The target is a LexA repressor DNA-binding domain-containing protein from Jeotgalibacillus: METKVTAALTPAQRKVFRAIIQFMDQNHYPPTVREVADLAGNLSTSTVHAHLQKIREKGYIGFISTKPRALWINERSETAYEQYSANHI

The starting design is a 90-residue minibinder: SEEEQRELKEEVAPMLRRNVRYLIRFLRRIVRRGRREGKSKEEIIEEVKREGARFFQNSGFLFELIKDNPEPEQRFKRKLREVLAKVRAQ

Folding the sequences together gives this model.
């Protein structure tokens, strides 16, 4: 679901961001890049890395590309996470 | 840089606290669902322990990154013990 919080992201970036949110809602720990890639529609990990870089630059996530599961959503993104969780019954 | 690392640590600690809050909420849902479905105490305890262990293992780098601030990990362990104790008491 598109929200005001994610309007600055391109459609491809929103797809990756929603995959992160979905994973976090289901598991409550950070996904790997491969897990994000699978959830976002079987993207390559290099494509996901590129999107993660842009999403980080736009201030939605923290991300350390060389460390396992080193990805977190920040306060700017909390509203999008809450809206996603509210829409799943 | 050292300043960038400090800023990362300050960002991660509140996010881990939030993730712990959501995990504990999820674990309480597991308990309620297990009771509705007639699962045994032992089965519910096993599921809660398994999900707690997965959370901790898969958050391991982030907990290590902020090990100088032990509050998020201590909160996780305390809250998990509380969930388990409640299942055992019933």
């Amino acid at each position: 679901m598109e929200t005001k919080v994610t309007a600055a992201l391109t459609p491809a970036q929103r797809k990756v961001f929603r995959a992160i949110i979905q994973f976090m809602d289901q598991n409550h720990y950070p996904p790997t890049v491969r897990e994000v890639a699978d959830l976002a529609g079987n993207l390559s990990t290099s494509t996901v890395h590129a999107h993660l870089q842009k999403i980080r630059e736009k201030g939605y996530i923290g991300f350390i590309s060389t460390k396992p599961r080193a990805l977190w959503i920040n306060e700017r993104s909390e509203t999008a996470y809450e809206q996603y969780s509210a829409n799943h019954i | 840089s050292e300043e960038e690392q400090r800023e990362l640590k300050e960002e991660v600690a509140p996010m881990l606290r939030r993730n712990v809050r959501y995990l504990i909420r999820f674990l309480r849902r597991i308990v309620r669902r297990g009771r509705r479905e007639g699962k045994s105490k032992e089965e519910i305890i096993e599921e809660v322990k398994r999900e707690g262990a997965r959370f901790f293992q898969n958050s391991g780098f982030l907990f290590e990154l902020i090990k100088d601030n032990p509050e998020p990990e201590q909160r996780f362990k305390r809250k998990l013990r509380e969930v388990l104790a409640k299942v055992r008491a019933q």

The site on the target includes a strand carrying Leu71, Trp72 and Ile73, a loop presenting His28, Tyr29 and Pro30, and a helix bearing Glu78, Tyr81 and Glu82. The binder's first helix crosses all three. Its second helix also meets the loop and strand, along with target loop residues from Ile64 to Ala70.

All structures and outcomes here are computed predictions, untested by experiment. Each variant mutates the current lead, which at first is the starting design.

## Variant 1: Met15 and Leu23

True or false: Met15 to Arg with Leu23 to Tyr would cost the binder some of its predicted binding.

Prediction: False; binding is about the same. On the first helix, Arg15 keeps methionine's contact with target Trp72, adding a hydrogen bond to the Ile73 backbone and a salt bridge to Glu78. Tyr23 reaches target Tyr29 as well as His28. Binder Tyr22, Phe26 and Phe55 lose contacts, perhaps cancelling those gains. Neither mutation is kept.

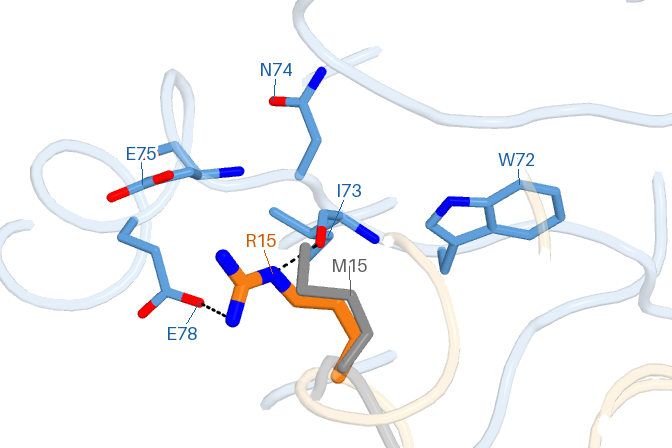
Met15 to Arg near target Trp72, Ile73 and Glu78, with the old side chain gray, the new one orange and target residues blue. These views use one predicted model apiece and draw its polar contacts as dashes; the text goes by what most predictions agree on, which may be fewer bonds.

## Variant 2: Met15 and Tyr22

How would Met15 to Leu with Tyr22 to Gln change the binder's engagement with the target?

Prediction: It weakens engagement sharply. Leu15 keeps target Trp72 and gains Met24, but lets go of Ile73 and Asn74. Gln22 leaves target Tyr81 for His28. A looser hold on the target's strand and adjoining helix may be responsible.

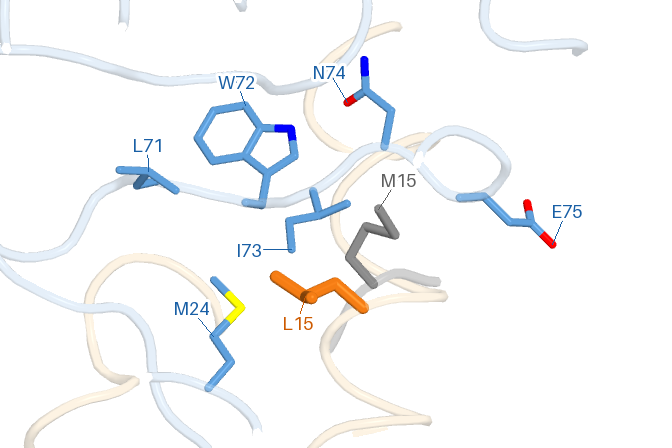
Met15 to Leu among target Met24, Trp72, Ile73 and Asn74.

## Variant 3: Glu11 and Leu62

Is Glu11 to Arg with Leu62 to His neutral as far as modelled binding goes?

Prediction: No, it's detrimental. Arg11 rests against target Trp72 without the hydrogen bond glutamate made. On the second helix, His62 trades leucine's contact with that ring for target Pro30 and a hydrogen bond to the Leu71 backbone, apparently a poor exchange.

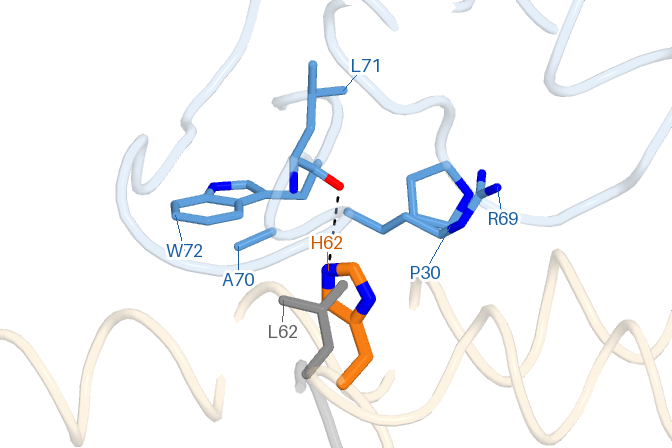
Leu62 to His near target Pro30, Leu71 and Trp72.

## Variant 4: Ser59 and Leu62

True or false: Ser59 to Trp with Leu62 to Arg would reduce predicted binding.

Prediction: True, severely. The binder cannot be placed reliably. In the current lead, Ser59 grazes target Tyr29 and Pro30, and Leu62 lies against target Trp72. Tryptophan may crowd the loop, while arginine brings charge to a hydrophobic contact.

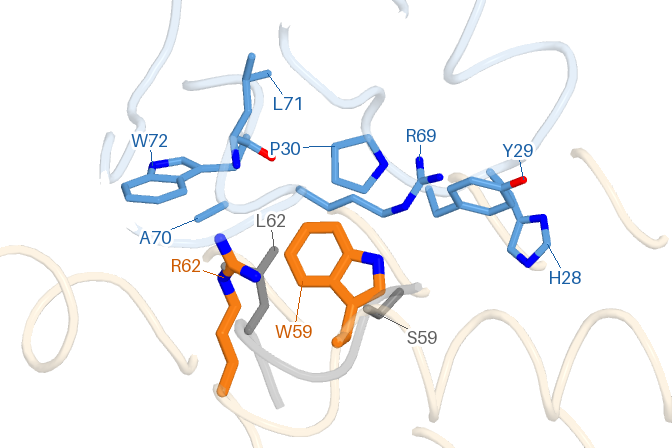
Ser59 to Trp and Leu62 to Arg, with target Tyr29, Pro30 and Trp72.

## Variant 5: Val12 and Leu23

What would Val12 to Ile with Leu23 to Glu do to engagement?

Prediction: It weakens it greatly, leaving no trustworthy arrangement of the complex. Val12 normally meets target Trp72, and Leu23 meets target His28. Replacing leucine with a charged residue is the more drastic change, though the two effects cannot be separated.

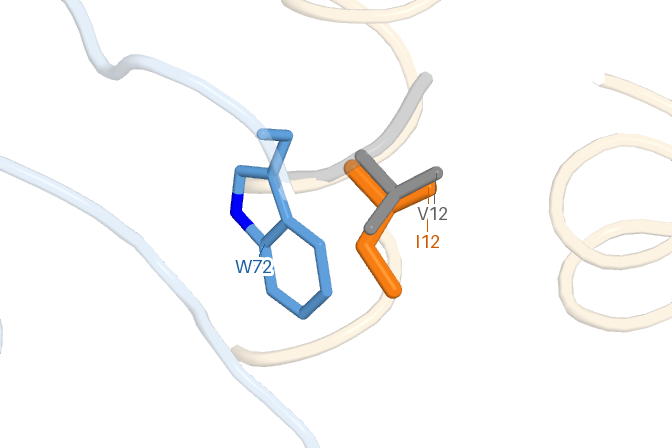
Val12 to Ile beside target Trp72, with the variant overlaid on the current lead's pose.

## Variant 6: Val12 and Phe26

Is Val12 to Gln with Phe26 to Tyr a neutral change?

Prediction: No, it hurts. Tyr26 preserves phenylalanine's contact with target His28, but Gln12 loses valine's hold on target Trp72, whose broad ring probably prefers a nonpolar neighbor. Binder Asn58 also loses its hydrogen bond to target Tyr29.

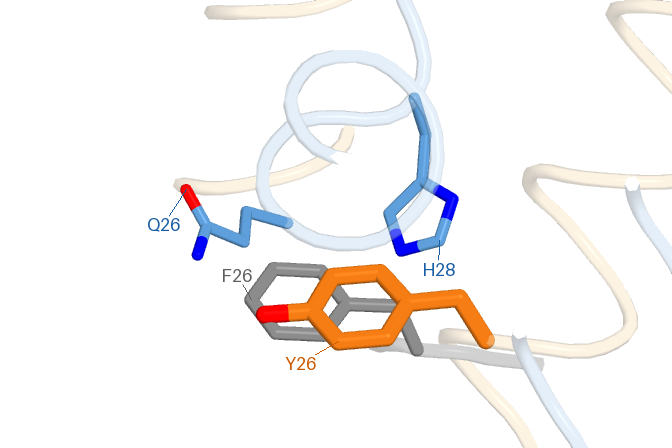
Phe26 to Tyr near the target's Gln26 and His28.

## Variant 7: Glu11 and Arg54

True or false: Glu11 to Arg with Arg54 to Val would cost some computed binding.

Prediction: True, a great deal, and the binder's position becomes uncertain. Glu11 had a hydrogen bond to target Trp72, and Arg54 had one to target Tyr29. Replacing both may remove an anchor from each binder helix.

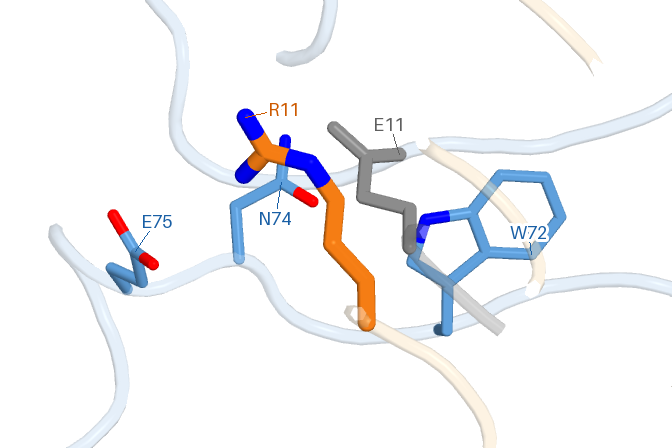
Glu11 to Arg, with target Trp72, Asn74 and Glu75.

## Variant 8: Val12 and Asn58

How would Val12 to Ile with Asn58 to Gly affect engagement?

Prediction: It weakens engagement. Ile12 touches target Trp72 as valine did. Asn58 had nestled against target Tyr29 and Arg69, hydrogen bonding to the former, whereas glycine only brushes them. That loss seems the likelier cause, despite a new hydrogen bond from binder Arg54 to target Asn27.

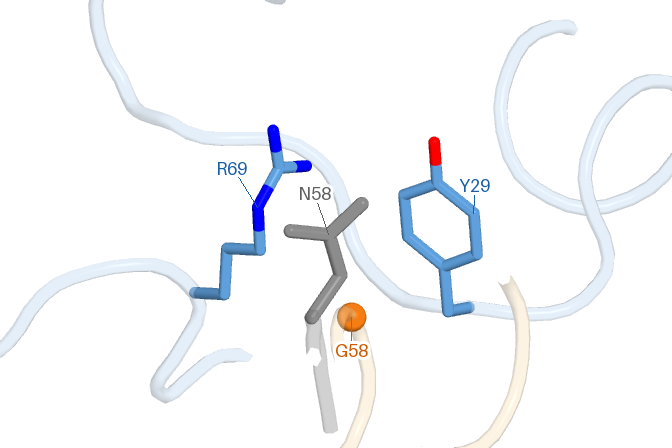
Asn58 to Gly beside target Tyr29 and Arg69.

## Variant 9: Phe55 and Asn58

Would Phe55 to Trp with Asn58 to Ile be neutral?

Prediction: No, it's very damaging, and no dependable complex emerges. Tryptophan adds bulk where Phe55 met target His28, and isoleucine cannot reproduce asparagine's hydrogen bond to target Tyr29. Either could unseat the second helix.

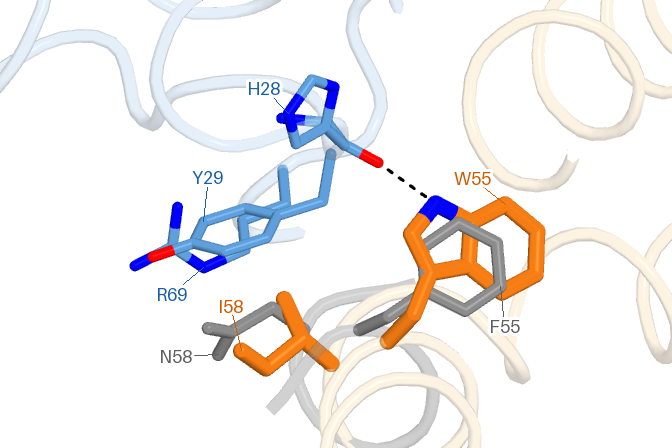
Phe55 to Trp and Asn58 to Ile, with target His28, Tyr29 and Arg69.

## Variant 10: Asn19 and Leu23

True or false: Asn19 to His with Leu23 to Glu would lower expected binding.

Prediction: True, by a wide margin. Both positions face target His28, Asn19 loosely and Leu23 closely. The new complex is too uncertain to explain the loss, but glutamate at binder position 23 again accompanies a steep decline.

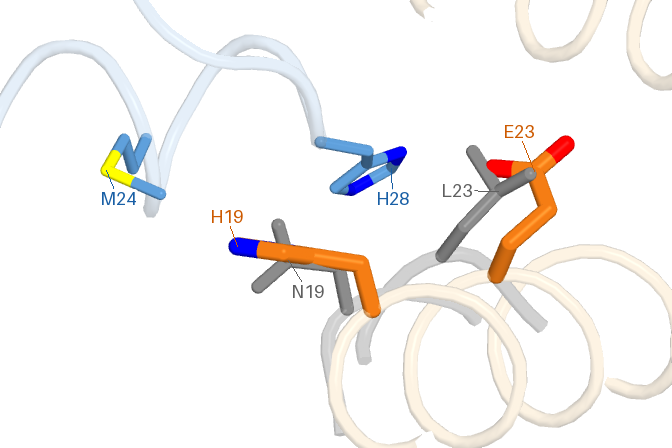
Asn19 to His and Leu23 to Glu, with target Met24 and His28.

## Variant 11: Met15 and Arg54

How would Met15 to Gly with Arg54 to Lys change engagement?

Prediction: It strengthens engagement, and this variant becomes the current lead. Both new residues actually touch less. Gly15 gives up methionine's packing along target Trp72 to Asn74, and Lys54 only skims target Tyr29, without arginine's hydrogen bond.

The gains appear nearby: binder Arg18 now hydrogen bonds to target Asn74, though it loses its salt bridge to Glu78, and binder Asn19 bonds to the backbone of target Leu71. Removing methionine may let the helix settle against the strand, but Lys54 could also contribute.

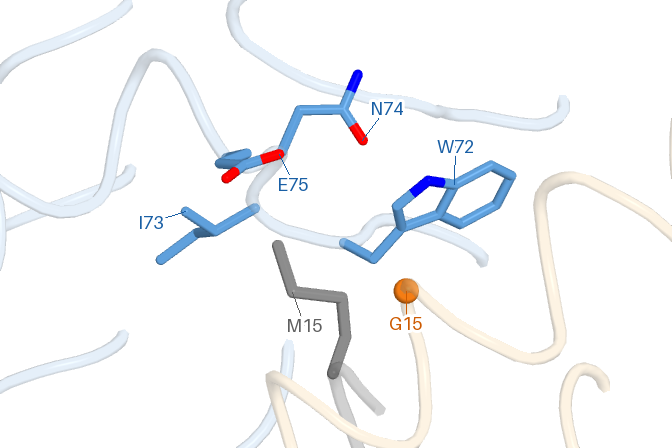
Met15 to Gly opposite target Trp72, Ile73 and Asn74.

## Variant 12: Arg29 and Asn58

Is Arg29 to His with Asn58 to Trp neutral for predicted binding?

Prediction: No, it's strongly detrimental. Arg29 lightly touched target His28; its replacement meets target Ile89. Trp58 still contacts target Tyr29 and Arg69 but lacks the current lead's hydrogen bond to Arg69, suggesting that bulk cannot replace asparagine's polar fit.

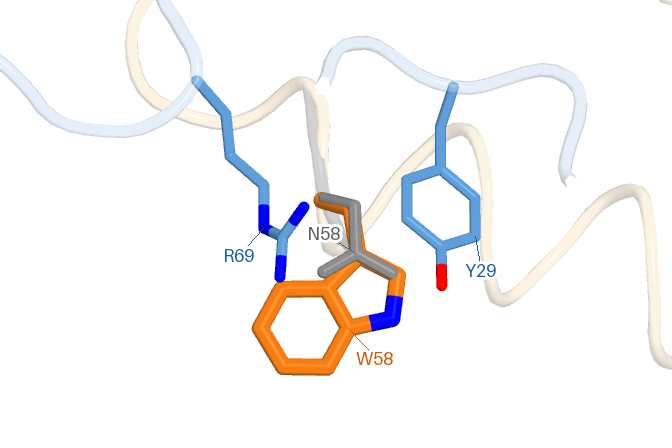
Asn58 to Trp beside target Tyr29 and Arg69.

## Variant 13: Leu16 and Phe61

True or false: Leu16 to Gln with Phe61 to Met would sacrifice some modelled binding.

Prediction: False; binding is roughly retained. Leu16 hardly reached target Trp72, so glutamine has little contact to lose. Met61, still hydrophobic, keeps phenylalanine's contact with target Lys67 and adds Pro68. The current lead stands.

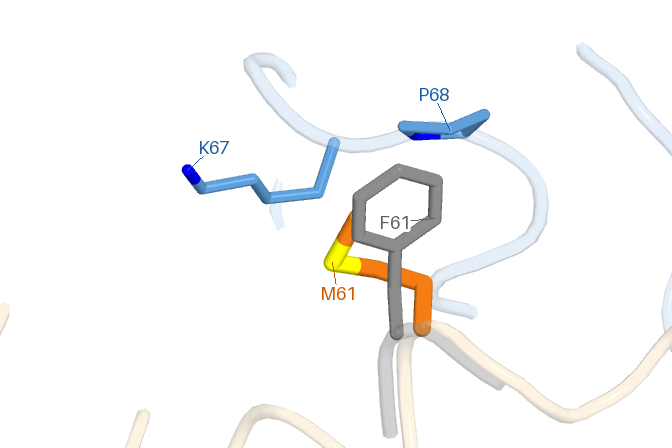
Phe61 to Met near target Lys67 and Pro68.

## Variant 14: Leu8 and Arg21

What happens to engagement with Leu8 to Ile and Arg21 to His?

Prediction: It is essentially unchanged. Ile8 covers target Ile64 as leucine did. His21 drops arginine's salt bridge to target Glu78, which suggests that this pairing is dispensable. Neither mutation is carried forward.

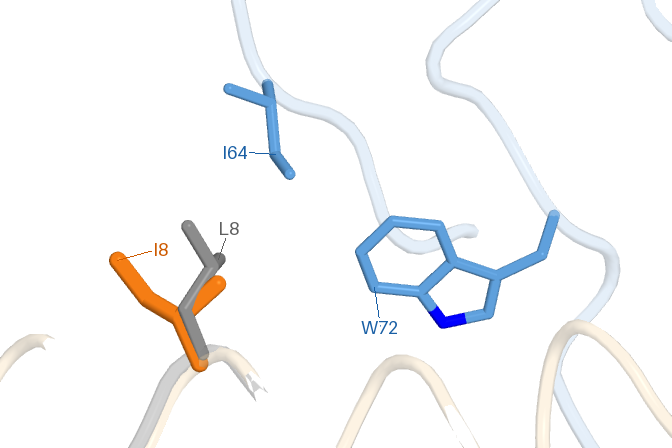
Leu8 to Ile near target Ile64 and Trp72.

## Variant 15: Glu11 and Phe26

Is Glu11 to Arg with Phe26 to Leu a neutral change?

Prediction: No, it's harmful. Leu26 maintains contact with target His28, but Arg11 has less contact with target Trp72 than glutamate did, and binder Arg18 loses its hydrogen bond to target Asn74. The trouble may therefore lie along the strand.

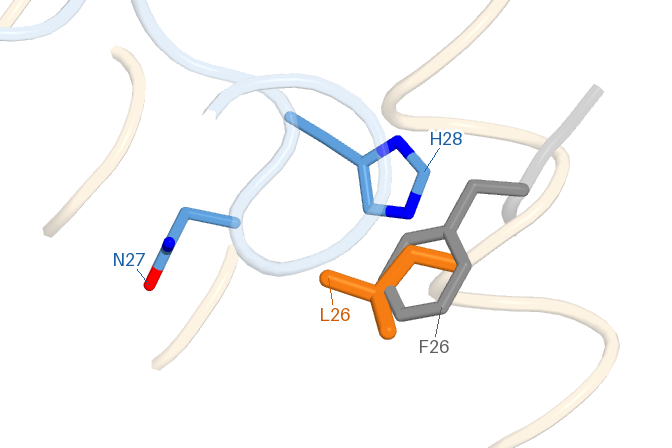
Phe26 to Leu beside target Asn27 and His28.

## Variant 16: Arg18 and Phe55

True or false: Arg18 to Ser with Phe55 to Trp would cost some predicted binding.

Prediction: True, binding declines. Ser18 keeps the hydrogen bond to the target's Ile73 backbone but lacks arginine's reach to Asn74 and Glu78. Trp55 stays on target Tyr29 and adds a hydrogen bond to the His28 backbone. The binder shifts, however, and its Leu62 leaves target Trp72, possibly outweighing the new contacts.

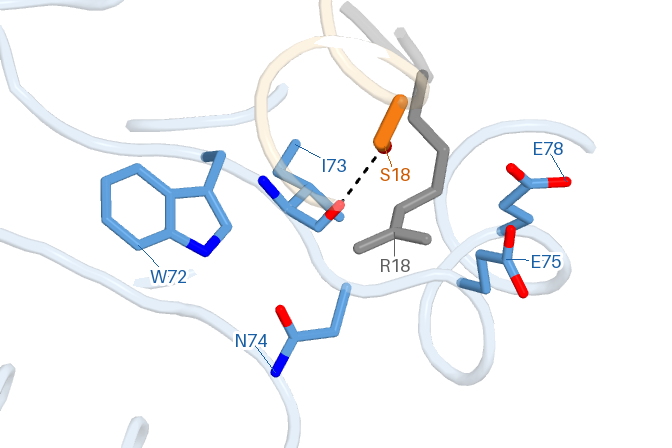
Arg18 to Ser near target Ile73, Asn74 and Glu78.

## Variant 17: Leu23 and Phe26

How would Leu23 to Tyr with Phe26 to Leu alter engagement?

Prediction: It weakens engagement substantially. Tyr23 meets target His28 more fully than leucine did, Leu26 touches target Asp25 as well as His28, and binder Arg29 gains a salt bridge to that aspartate. These added contacts do not explain the decline.

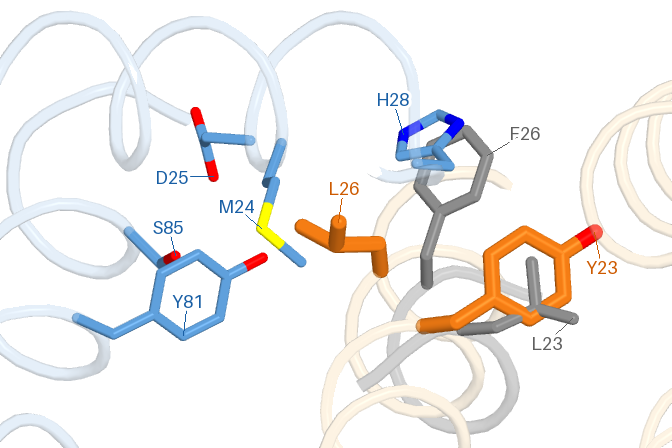
Leu23 to Tyr and Phe26 to Leu near target Met24, Asp25 and His28.

## Variant 18: Arg29 and Ser59

Would Arg29 to Gln with Ser59 to Ala be neutral?

Prediction: No, it's detrimental. Gln29 loses a faint contact with target His28, while Ala59 sits more snugly against target Pro30 than serine did. The cost may arise nearby, where binder Asn58 loses its hydrogen bond to target Arg69 and binder Leu62 parts from target Trp72.

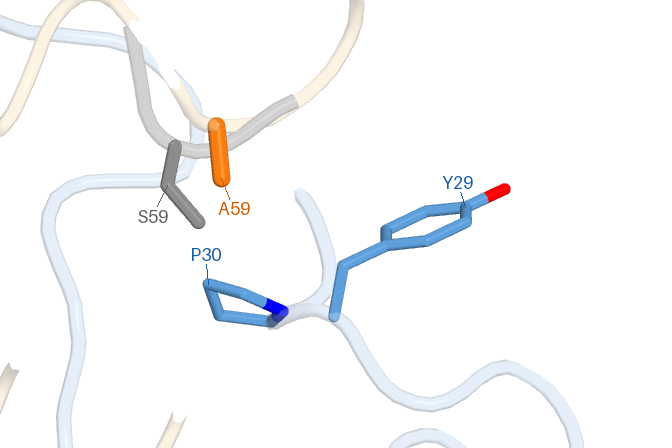
Ser59 to Ala beside target Tyr29 and Pro30.

## Variant 19: Tyr22 and Phe26

True or false: Tyr22 to Leu with Phe26 to Gly would reduce predicted binding.

Prediction: False; binding improves greatly, and both mutations are kept. Leu22 retains tyrosine's contact with target Tyr81 and adds the hydrophobic Ile73. Gly26 largely releases target His28, which binder Leu23 now meets. Binder Arg18 packs against target Ile73, and binder Arg29 hydrogen bonds to the backbone of target Asp25. Shedding the large rings may let the first helix lie closer, though neither mutation can be credited alone.

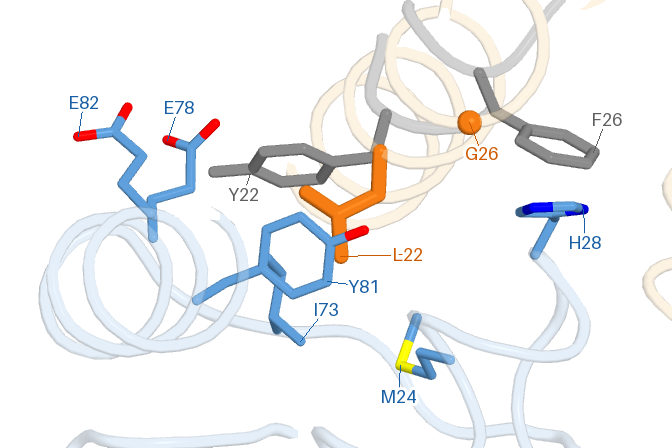
Tyr22 to Leu and Phe26 to Gly among target His28, Ile73 and Tyr81.

## What this target wants

The best design combines Met15 to Gly, Tyr22 to Leu, Phe26 to Gly and Arg54 to Lys. Its modelled interface is confident, and it is predicted to bind far better than the start: SEEEQRELKEEVAPGLRRNVRLLIRGLRRIVRRGRREGKSKEEIIEEVKREGAKFFQNSGFLFELIKDNPEPEQRFKRKLREVLAKVRAQ

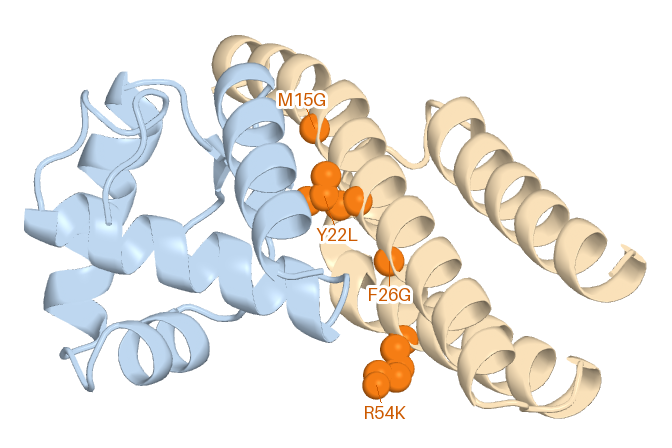
The final complex, with the target pale blue, the binder pale orange and side chains that differ from the start as orange spheres.

The predictions favor hydrophobic side chains at binder Leu8, Val12, Phe61 and Leu62, covering the target's Ile64, Ala70 and Trp72. Binder Leu22 does the same for target Ile73 and Tyr81, while binder Leu23 and Phe55 meet target His28 and Tyr29.

They also favor well-placed polar groups. Binder Arg18 and Asn19 hydrogen bond to the target strand's backbone, and binder Asn58 bonds to target Arg69. Binder Arg21, Arg25 and Arg29 pair with target Glu78, Glu82 and Asp25, although the first pairing appears expendable. Glycine at binder positions 15 and 26 accompanies the improvements, plausibly by making room for neighbors; variants with leucine at either position fare worse.

Because mutations come in pairs, the warnings are tentative. The predictions disfavor variants that replace binder Asn58 or introduce arginine at 11, glutamate at 23, tryptophan at 55 or a polar residue at 12 or 62. Overall, they favor a close fit of the whole helix over extra contacts from larger side chains.